# Fitting a nanobody to MutT

A tryptophan sits on a strand near the N terminus of MutT from Bacillales, in a site that also holds lysines and a cluster of acidic side chains. We follow a nanobody against this site, comparing each variant with the best design so far, the parent sequence. All structures and outcomes here are computed, and none has been measured in a lab.

The target: MKKWFGSAAICVNDNYEVLMVRAKESDTWEVPSGSIEEGETPEECCVREVREETGYTVEVKELLFVKTSVIEEVNVKAHYFLVEIVGESTGIEDPDEIIDEVDWKSLSEIVKHKLTYAEDEKILANIVKSQMLHG

The starting nanobody: QVKLQESGGGLVQPGESLTLSCAVSVRIRRRNNVGWYRQAPGKQREMVASIYGPSDYDYLDSVKGRFTVSRDNTKNTVKLQMNSLKPEDTAIYYCNALLVRISSASKYWGQGTQVTVSS

Numbering runs sequentially along each chain rather than by an antibody scheme. Mutations are always in the binder.

## R29K, Y52W and S103Y

In CDR1, Arg29 forms salt bridges with the target's Glu37, Glu49, Glu52 and Asp96. CDR2's Tyr52 lies against target Lys2 and Lys3, while CDR3's Ser103 meets target Tyr117 and Asp120.

Introduce these mutations and what you get is no real shift in predicted binding, so the parent sequence stays. Lys29 loses the salt bridges, but Trp52 reaches target Val74, and Tyr103 hydrogen-bonds to target Tyr80 and Asp120. Gains may be offsetting losses.

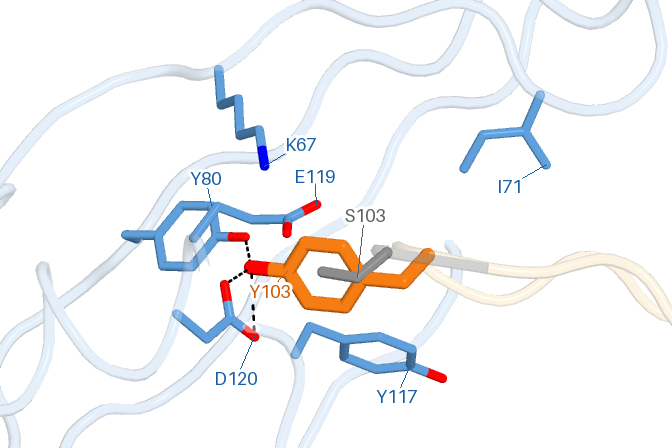
S103Y near target Tyr80, Tyr117 and Asp120, with the old side chain gray, the new one orange and the target's residues blue. Each close-up shows one of several predicted models, with close polar atoms joined by dashes; some don't hold up in repeat predictions, and the text doesn't count them.

## Y52M, D58S and R101L

Tyr52 hydrogen-bonds to the target's backbone at Lys3 and Trp4, and Asp58 only grazes target Lys2. In CDR3, Arg101 pairs with target Glu30 and Glu53 and hydrogen-bonds to Ser33.

The predicted binding outcome, with the parent sequence as the point of comparison, is a large loss. The variant cannot be placed reliably on the target. R101L is the likeliest cause, since leucine offers those glutamates no charge.

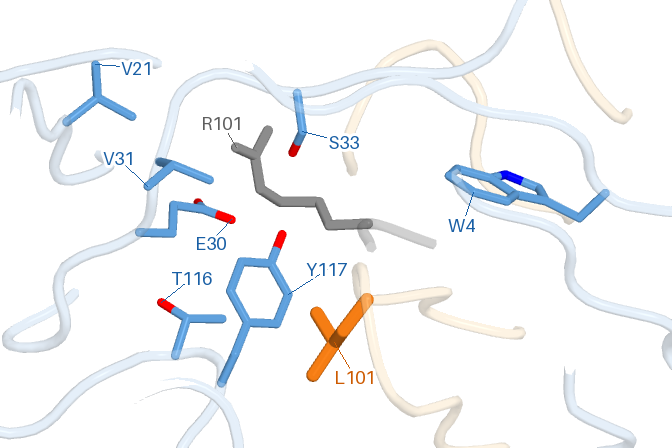
R101L with target Glu30, Val31 and Ser33.

## R101Y and I102V

Next to Arg101 and its salt bridges, Ile102 nestles among the target's Trp4, Ala8, Ser33, Ala78 and Tyr80.

Provided both mutations are present, the binder's predicted hold loosens sharply, and no trustworthy pose emerges. Tyrosine lacks the positive charge and valine fills less space, so either could be responsible.

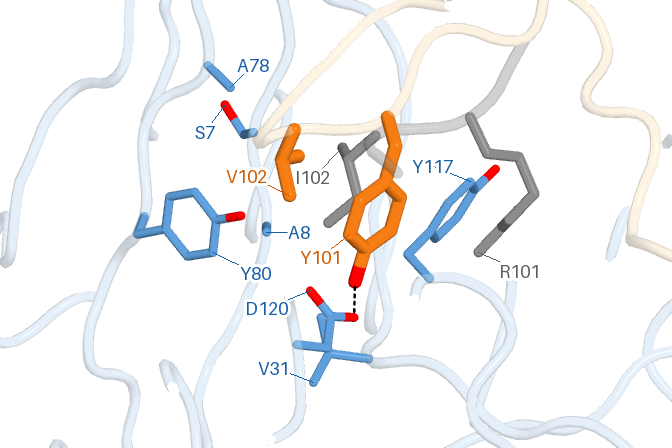
R101Y and I102V near target Ala8, Ala78, Tyr80 and Tyr117.

## S104K and A105T

Further along CDR3, Ser104 hydrogen-bonds to target Glu30 and rests on Tyr117. Ala105 touches target Glu72.

Make these substitutions and you get a steep decline in predicted binding. Lysine looks like a natural partner for a glutamate, yet the pose becomes uncertain, leaving no contacts to explain why.

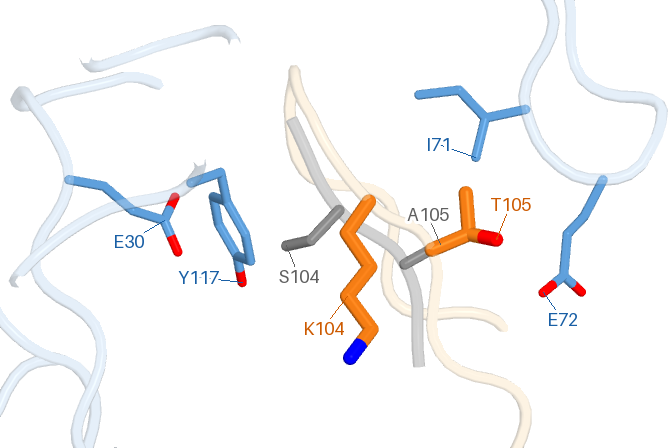
S104K and A105T beside target Glu30, Glu72 and Tyr117.

## L98F, V100L and R101G

All are in CDR3, where Leu98 leans on target Glu72, Val100 lies against target Trp4, and Arg101 bridges Glu30 and Glu53 of the target.

Against the parent sequence, the computed result is a heavy loss, with no dependable pose. Removing the arginine's side chain is again suspect, though the larger neighbors may also crowd the loop.

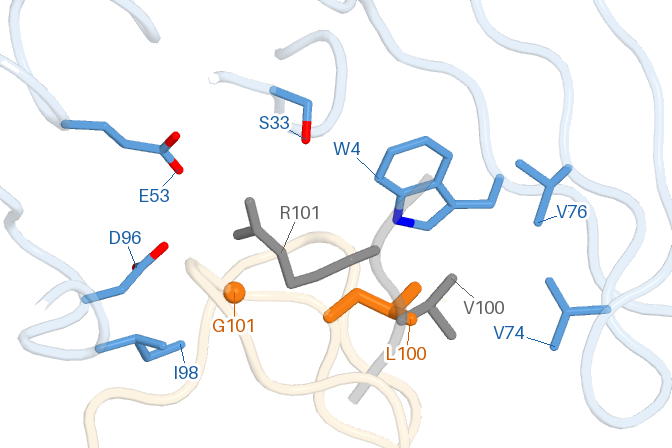
R101G and V100L, with the variant laid onto the parent's pose, near target Trp4, Ser33 and Glu53.

## R31G and I102P

CDR1's Arg31 touches target Ser35 and hydrogen-bonds to the backbone of Ile36. Ile102 occupies the pocket between target Trp4 and Tyr80.

With this pair present, the binder's hold is predicted to tighten, and the variant becomes the parent sequence. Gly31 merely brushes the target. Pro102 keeps contact with target Trp4, Ser33 and Ala78, and its backbone hydrogen-bonds to Lys67. Binder Arg101 and Ser103 gain hydrogen bonds to the target's Val31 backbone and Lys67, respectively. Proline may brace the loop in a useful shape, though glycine could share the credit.

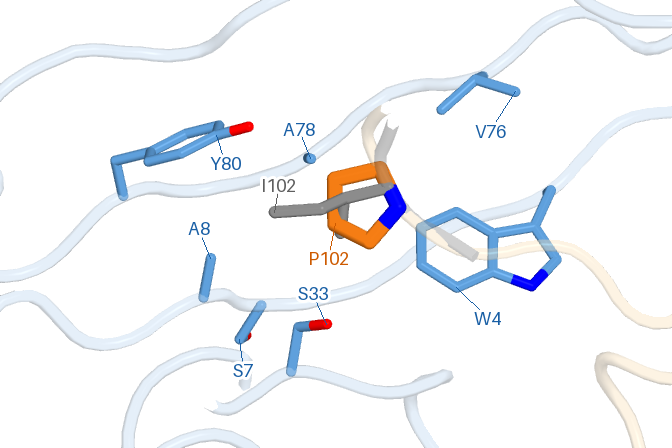
I102P among target Trp4, Ser33, Ala78 and Tyr80.

## D56Q and S103G

CDR2's Asp56 now has no lasting contact. Ser103 hydrogen-bonds to target Lys67 and Asp120 and touches Tyr117.

Introduce the two and predicted binding falls steeply, leaving the pose unresolved. Glycine is the more plausible cause, because it removes a well-connected hydroxyl and makes the loop more flexible.

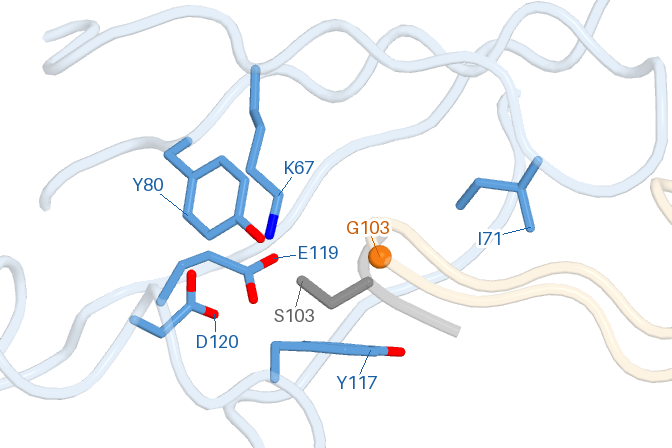
S103G near target Lys67, Tyr117 and Asp120.

## D56Q, V100I and K107H

Asp56 is still idle, Val100 contacts target Trp4, and CDR3's Lys107 forms a salt bridge with target Glu72.

The modelled outcome is a wash, and the parent sequence stands. Gln56 hydrogen-bonds to the backbone of target Lys3, Ile100 adds contact with target Val74, and His107 trades the salt bridge for a hydrogen bond. Since glutamine is tolerated here, S103G looks more clearly responsible for the previous result.

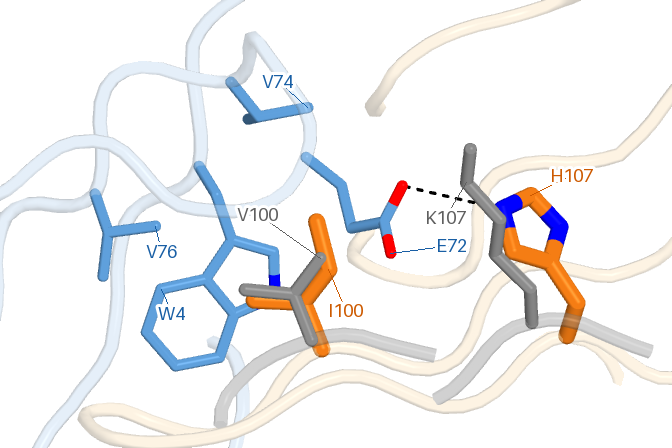
V100I and K107H with target Trp4, Glu72 and Val74.

## S103D and S104F

Both serines touch the target's Tyr117, and Ser103 also links target Lys67 and Asp120.

With these mutations in place, the predicted grip loosens greatly. Asp103 gains a salt bridge to target Lys67 but sits close to the acidic Glu30 and Asp120, where repulsion probably outweighs it. Phe104 rests on target Thr116 and has no hydroxyl to bond with Tyr117.

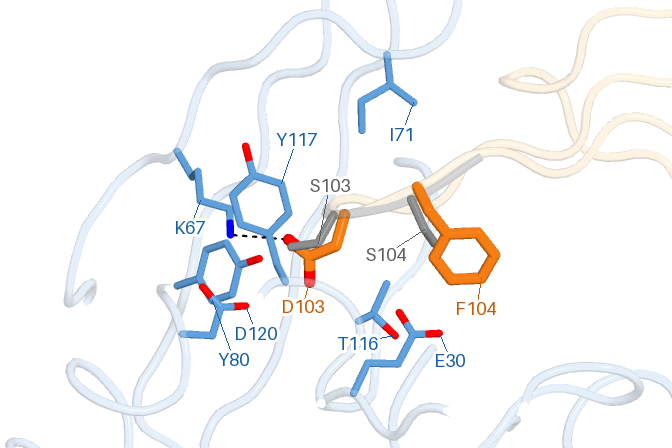
S103D and S104F near target Glu30, Lys67, Thr116 and Asp120.

## Y52L, D56Q and K107H

Tyr52 lies against target Lys2, Asp56 has no stable partner, and Lys107 pairs with target Glu72.

Bring these in and you get a large improvement in predicted binding, making this the parent sequence. Leu52 and Gln56 both touch target Lys2, Gln56 bonds to the Lys3 backbone, and His107 bonds to Glu72. In the binder's CDR1, Gly31 and Asn33 gain hydrogen bonds to target Trp4 and Lys2, respectively.

D56Q and K107H were neutral alongside V100I, which points toward Y52L, at least in this company. The smaller leucine may let the target's N terminus settle closer.

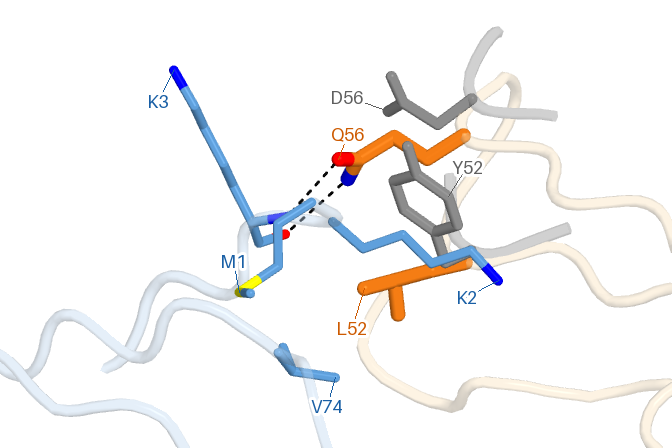
Y52L and D56Q beside target Lys2 and Lys3.

## R29Y, D58E and P102V

Arg29 faces the target's acidic cluster, Asp58 skims target Lys2, and Pro102 sits between target Trp4 and Tyr80.

Relative to the parent sequence, the predicted outcome is a large loss. Tyr29 and Glu58 find no steady partners, and binder Arg30 loses its salt bridge to target Glu38. Val102 still fills the pocket but lacks proline's rigidity. Lost charge pairing may contribute, although R29K gave up the Arg29 bridges without a net penalty.

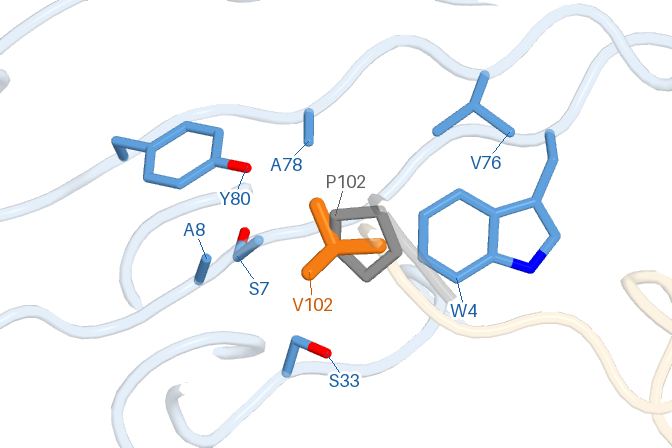
P102V among target Trp4, Ala8, Ser33 and Ala78.

## R29N, S103N and H107N

Here asparagine replaces Arg29 at the acidic cluster, Ser103 between target Lys67 and Asp120, and His107 at target Glu72.

Provided all three are present, the binder's computed hold weakens sharply. Asn103 preserves the serine's hydrogen bonds, but Asn29 disengages and Asn107 hardly reaches the target. Binder Arg30 shifts to target Glu37 and Glu49, apparently without making up for those losses.

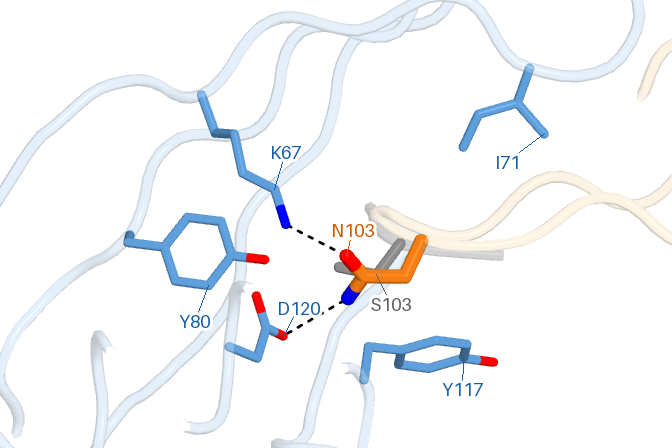
S103N with target Lys67, Tyr117 and Asp120.

## S103T, S104R and Y108F

Ser103 bonds to target Lys67 and Asp120, and Ser104 to target Glu30. Tyr108, at the end of CDR3, only brushes target Ile98.

Introduce this set and predicted binding barely shifts, so the parent sequence remains. Thr103 keeps the hydrogen bonds, Arg104 forms a salt bridge with target Glu30, and Phe108 makes no lasting contact. Position 104 can evidently take a long, positive side chain, so size or charge alone is unlikely to explain the S104K variant.

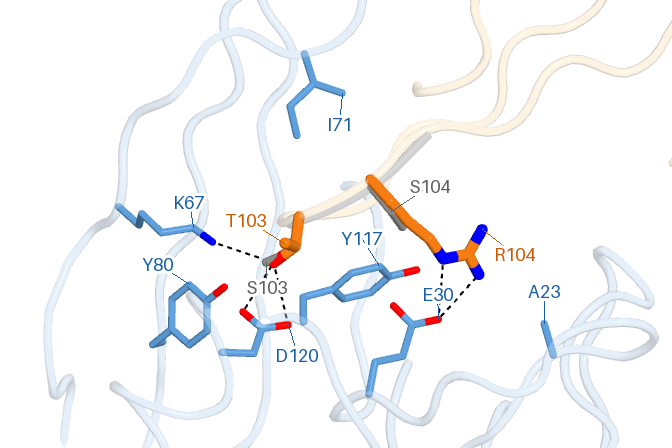
S103T and S104R near target Glu30, Lys67, Tyr117 and Asp120.

## S50Y, L98D and S104L

CDR2's Ser50 hydrogen-bonds to target Lys2, Leu98 touches target Glu72, and Ser104 bonds to target Glu30.

The expected effect on binding is a severe loss, with no credible pose. Each mutation could contribute: tyrosine may crowd the lysine, aspartate brings negative charge toward a glutamate, and leucine's side chain cannot hydrogen-bond.

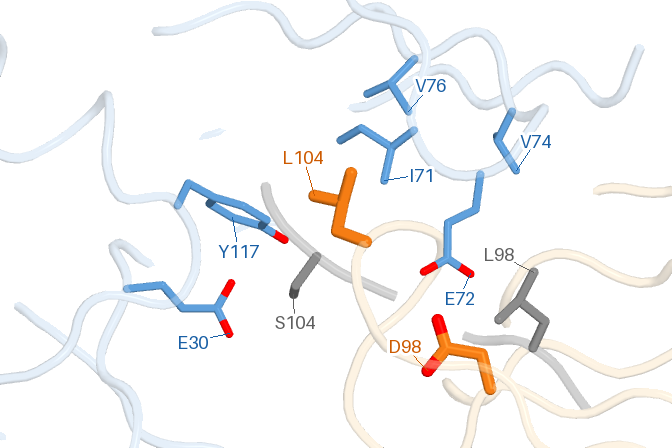
S104L and L98D near target Glu30, Glu72 and Tyr117.

## L52H, D58T and P102T

Leu52 rests against target Lys2, with Asp58 at the fringe of that contact. Pro102 lies in the pocket beside target Trp4.

With these changes, the modelled hold slackens greatly. His52 still touches the lysine, Thr58 has no steady partner, and Thr102 even adds a hydrogen bond to target Tyr80. However, binder Gly31 and Asn33 lose their bonds to the target's N-terminal stretch. That loss, or a polar and less rigid residue in a largely nonpolar pocket, could explain the drop.

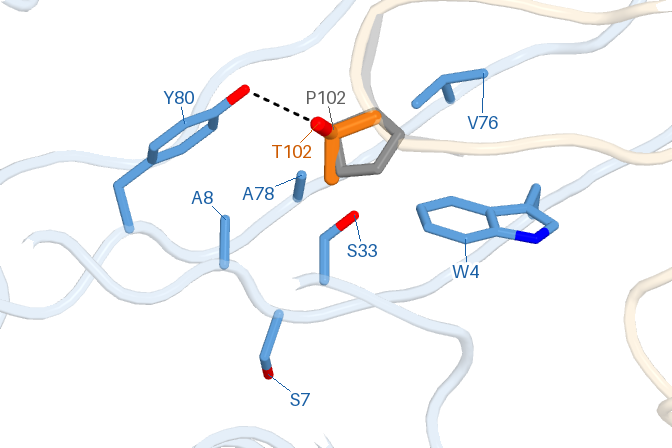
P102T among target Trp4, Ser33, Ala78 and Tyr80.

## V100F and R101K

Val100 touches target Trp4. Arg101 pairs with target Glu30 and Glu53 and hydrogen-bonds to Val31 and Ser33.

Swap in this pair and what you get is a major decline in predicted binding, with the pose left uncertain. Lysine keeps the charge but probably cannot reproduce arginine's fan of hydrogen bonds. Phenylalanine may also be too bulky beside the tryptophan.

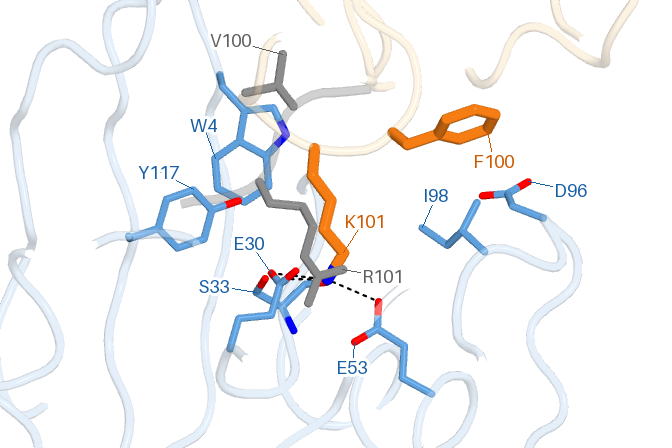
V100F and R101K near target Trp4, Glu30, Ser33 and Glu53.

## R29G, G31W and D58R

Arg29 engages the acidic cluster, Gly31 bonds through its backbone to target Trp4, and Asp58 lies just within reach of target Lys2.

Compared with the parent sequence, the prediction is a large loss. Gly29 forfeits the salt bridges, and Arg58 finds no partner. Trp31 spreads over target Lys3, Trp4 and Phe5, while binder Asn33 and Ser50 let go of target Lys2. The added bulk may displace that stretch of the target.

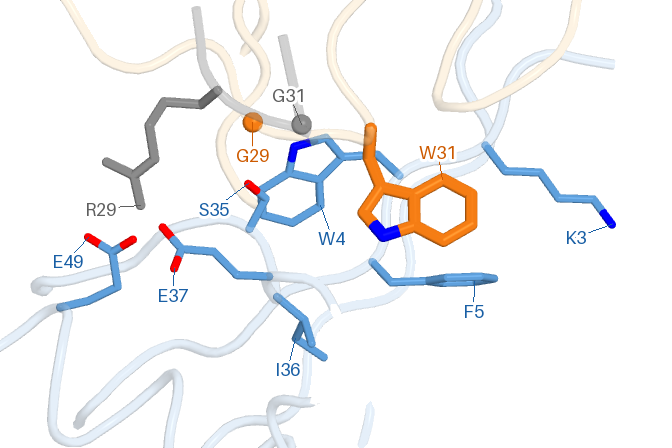
R29G and G31W near target Trp4, Phe5, Glu37 and Glu49.

## N33D and V100I

CDR1's Asn33 hydrogen-bonds to target Lys2, and Val100 lies against target Trp4.

Provided both mutations are present, the predicted hold tightens, and both are carried forward. Asp33 turns the hydrogen bond into a salt bridge, and Ile100 extends to target Val74. V100I appeared earlier in a neutral variant, so the new charge pair may matter more, though neither was tested alone.

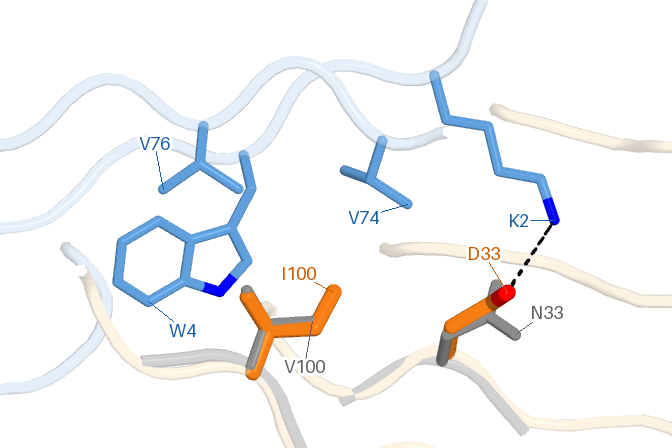
N33D and V100I with target Lys2, Trp4 and Val74.

## What this target wants

The best design carries R31G, N33D, Y52L, D56Q, V100I, I102P and K107H. It is predicted to bind far better than the start, with a confidently modelled interface.

Its sequence: QVKLQESGGGLVQPGESLTLSCAVSVRIRRGNDVGWYRQAPGKQREMVASILGPSQYDYLDSVKGRFTVSRDNTKNTVKLQMNSLKPEDTAIYYCNALLIRPSSASHYWGQGTQVTVSS

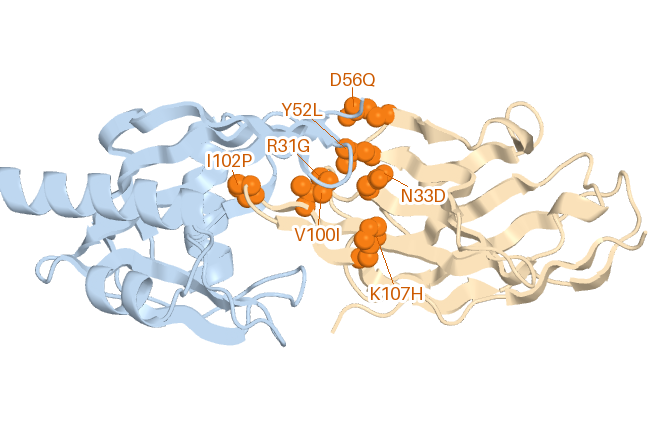
The final complex, with the target pale blue, the binder pale orange and the side chains that differ from the start shown as orange spheres.

Because mutations came in groups, these preferences are inferences. The predictions favor a CDR3 anchored by Arg101, which pairs with the target's Glu30 and Glu53. Every variant that replaced it, even with lysine, lost a reliable pose. Around target Trp4, they favor compact nonpolar residues: valine or isoleucine at 100 and proline at 102. Serine suits 103 and 104, and tolerated replacements there can still donate hydrogen bonds.

At the target's N terminus, the predictions favor Gly31 for a close backbone approach, with Asp33, Ser50, Leu52 and Gln56 gathered around target Lys2. Arg29 and Arg30 complement the target's acidic cluster, though the need for Arg29 is less certain, and His107 supplies a partner for target Glu72.

They disfavor negative charge at 98 or 103, glycine at 103, large nonpolar side chains at 104, valine or threonine at 102, and aromatic bulk at 31, 50 or 100.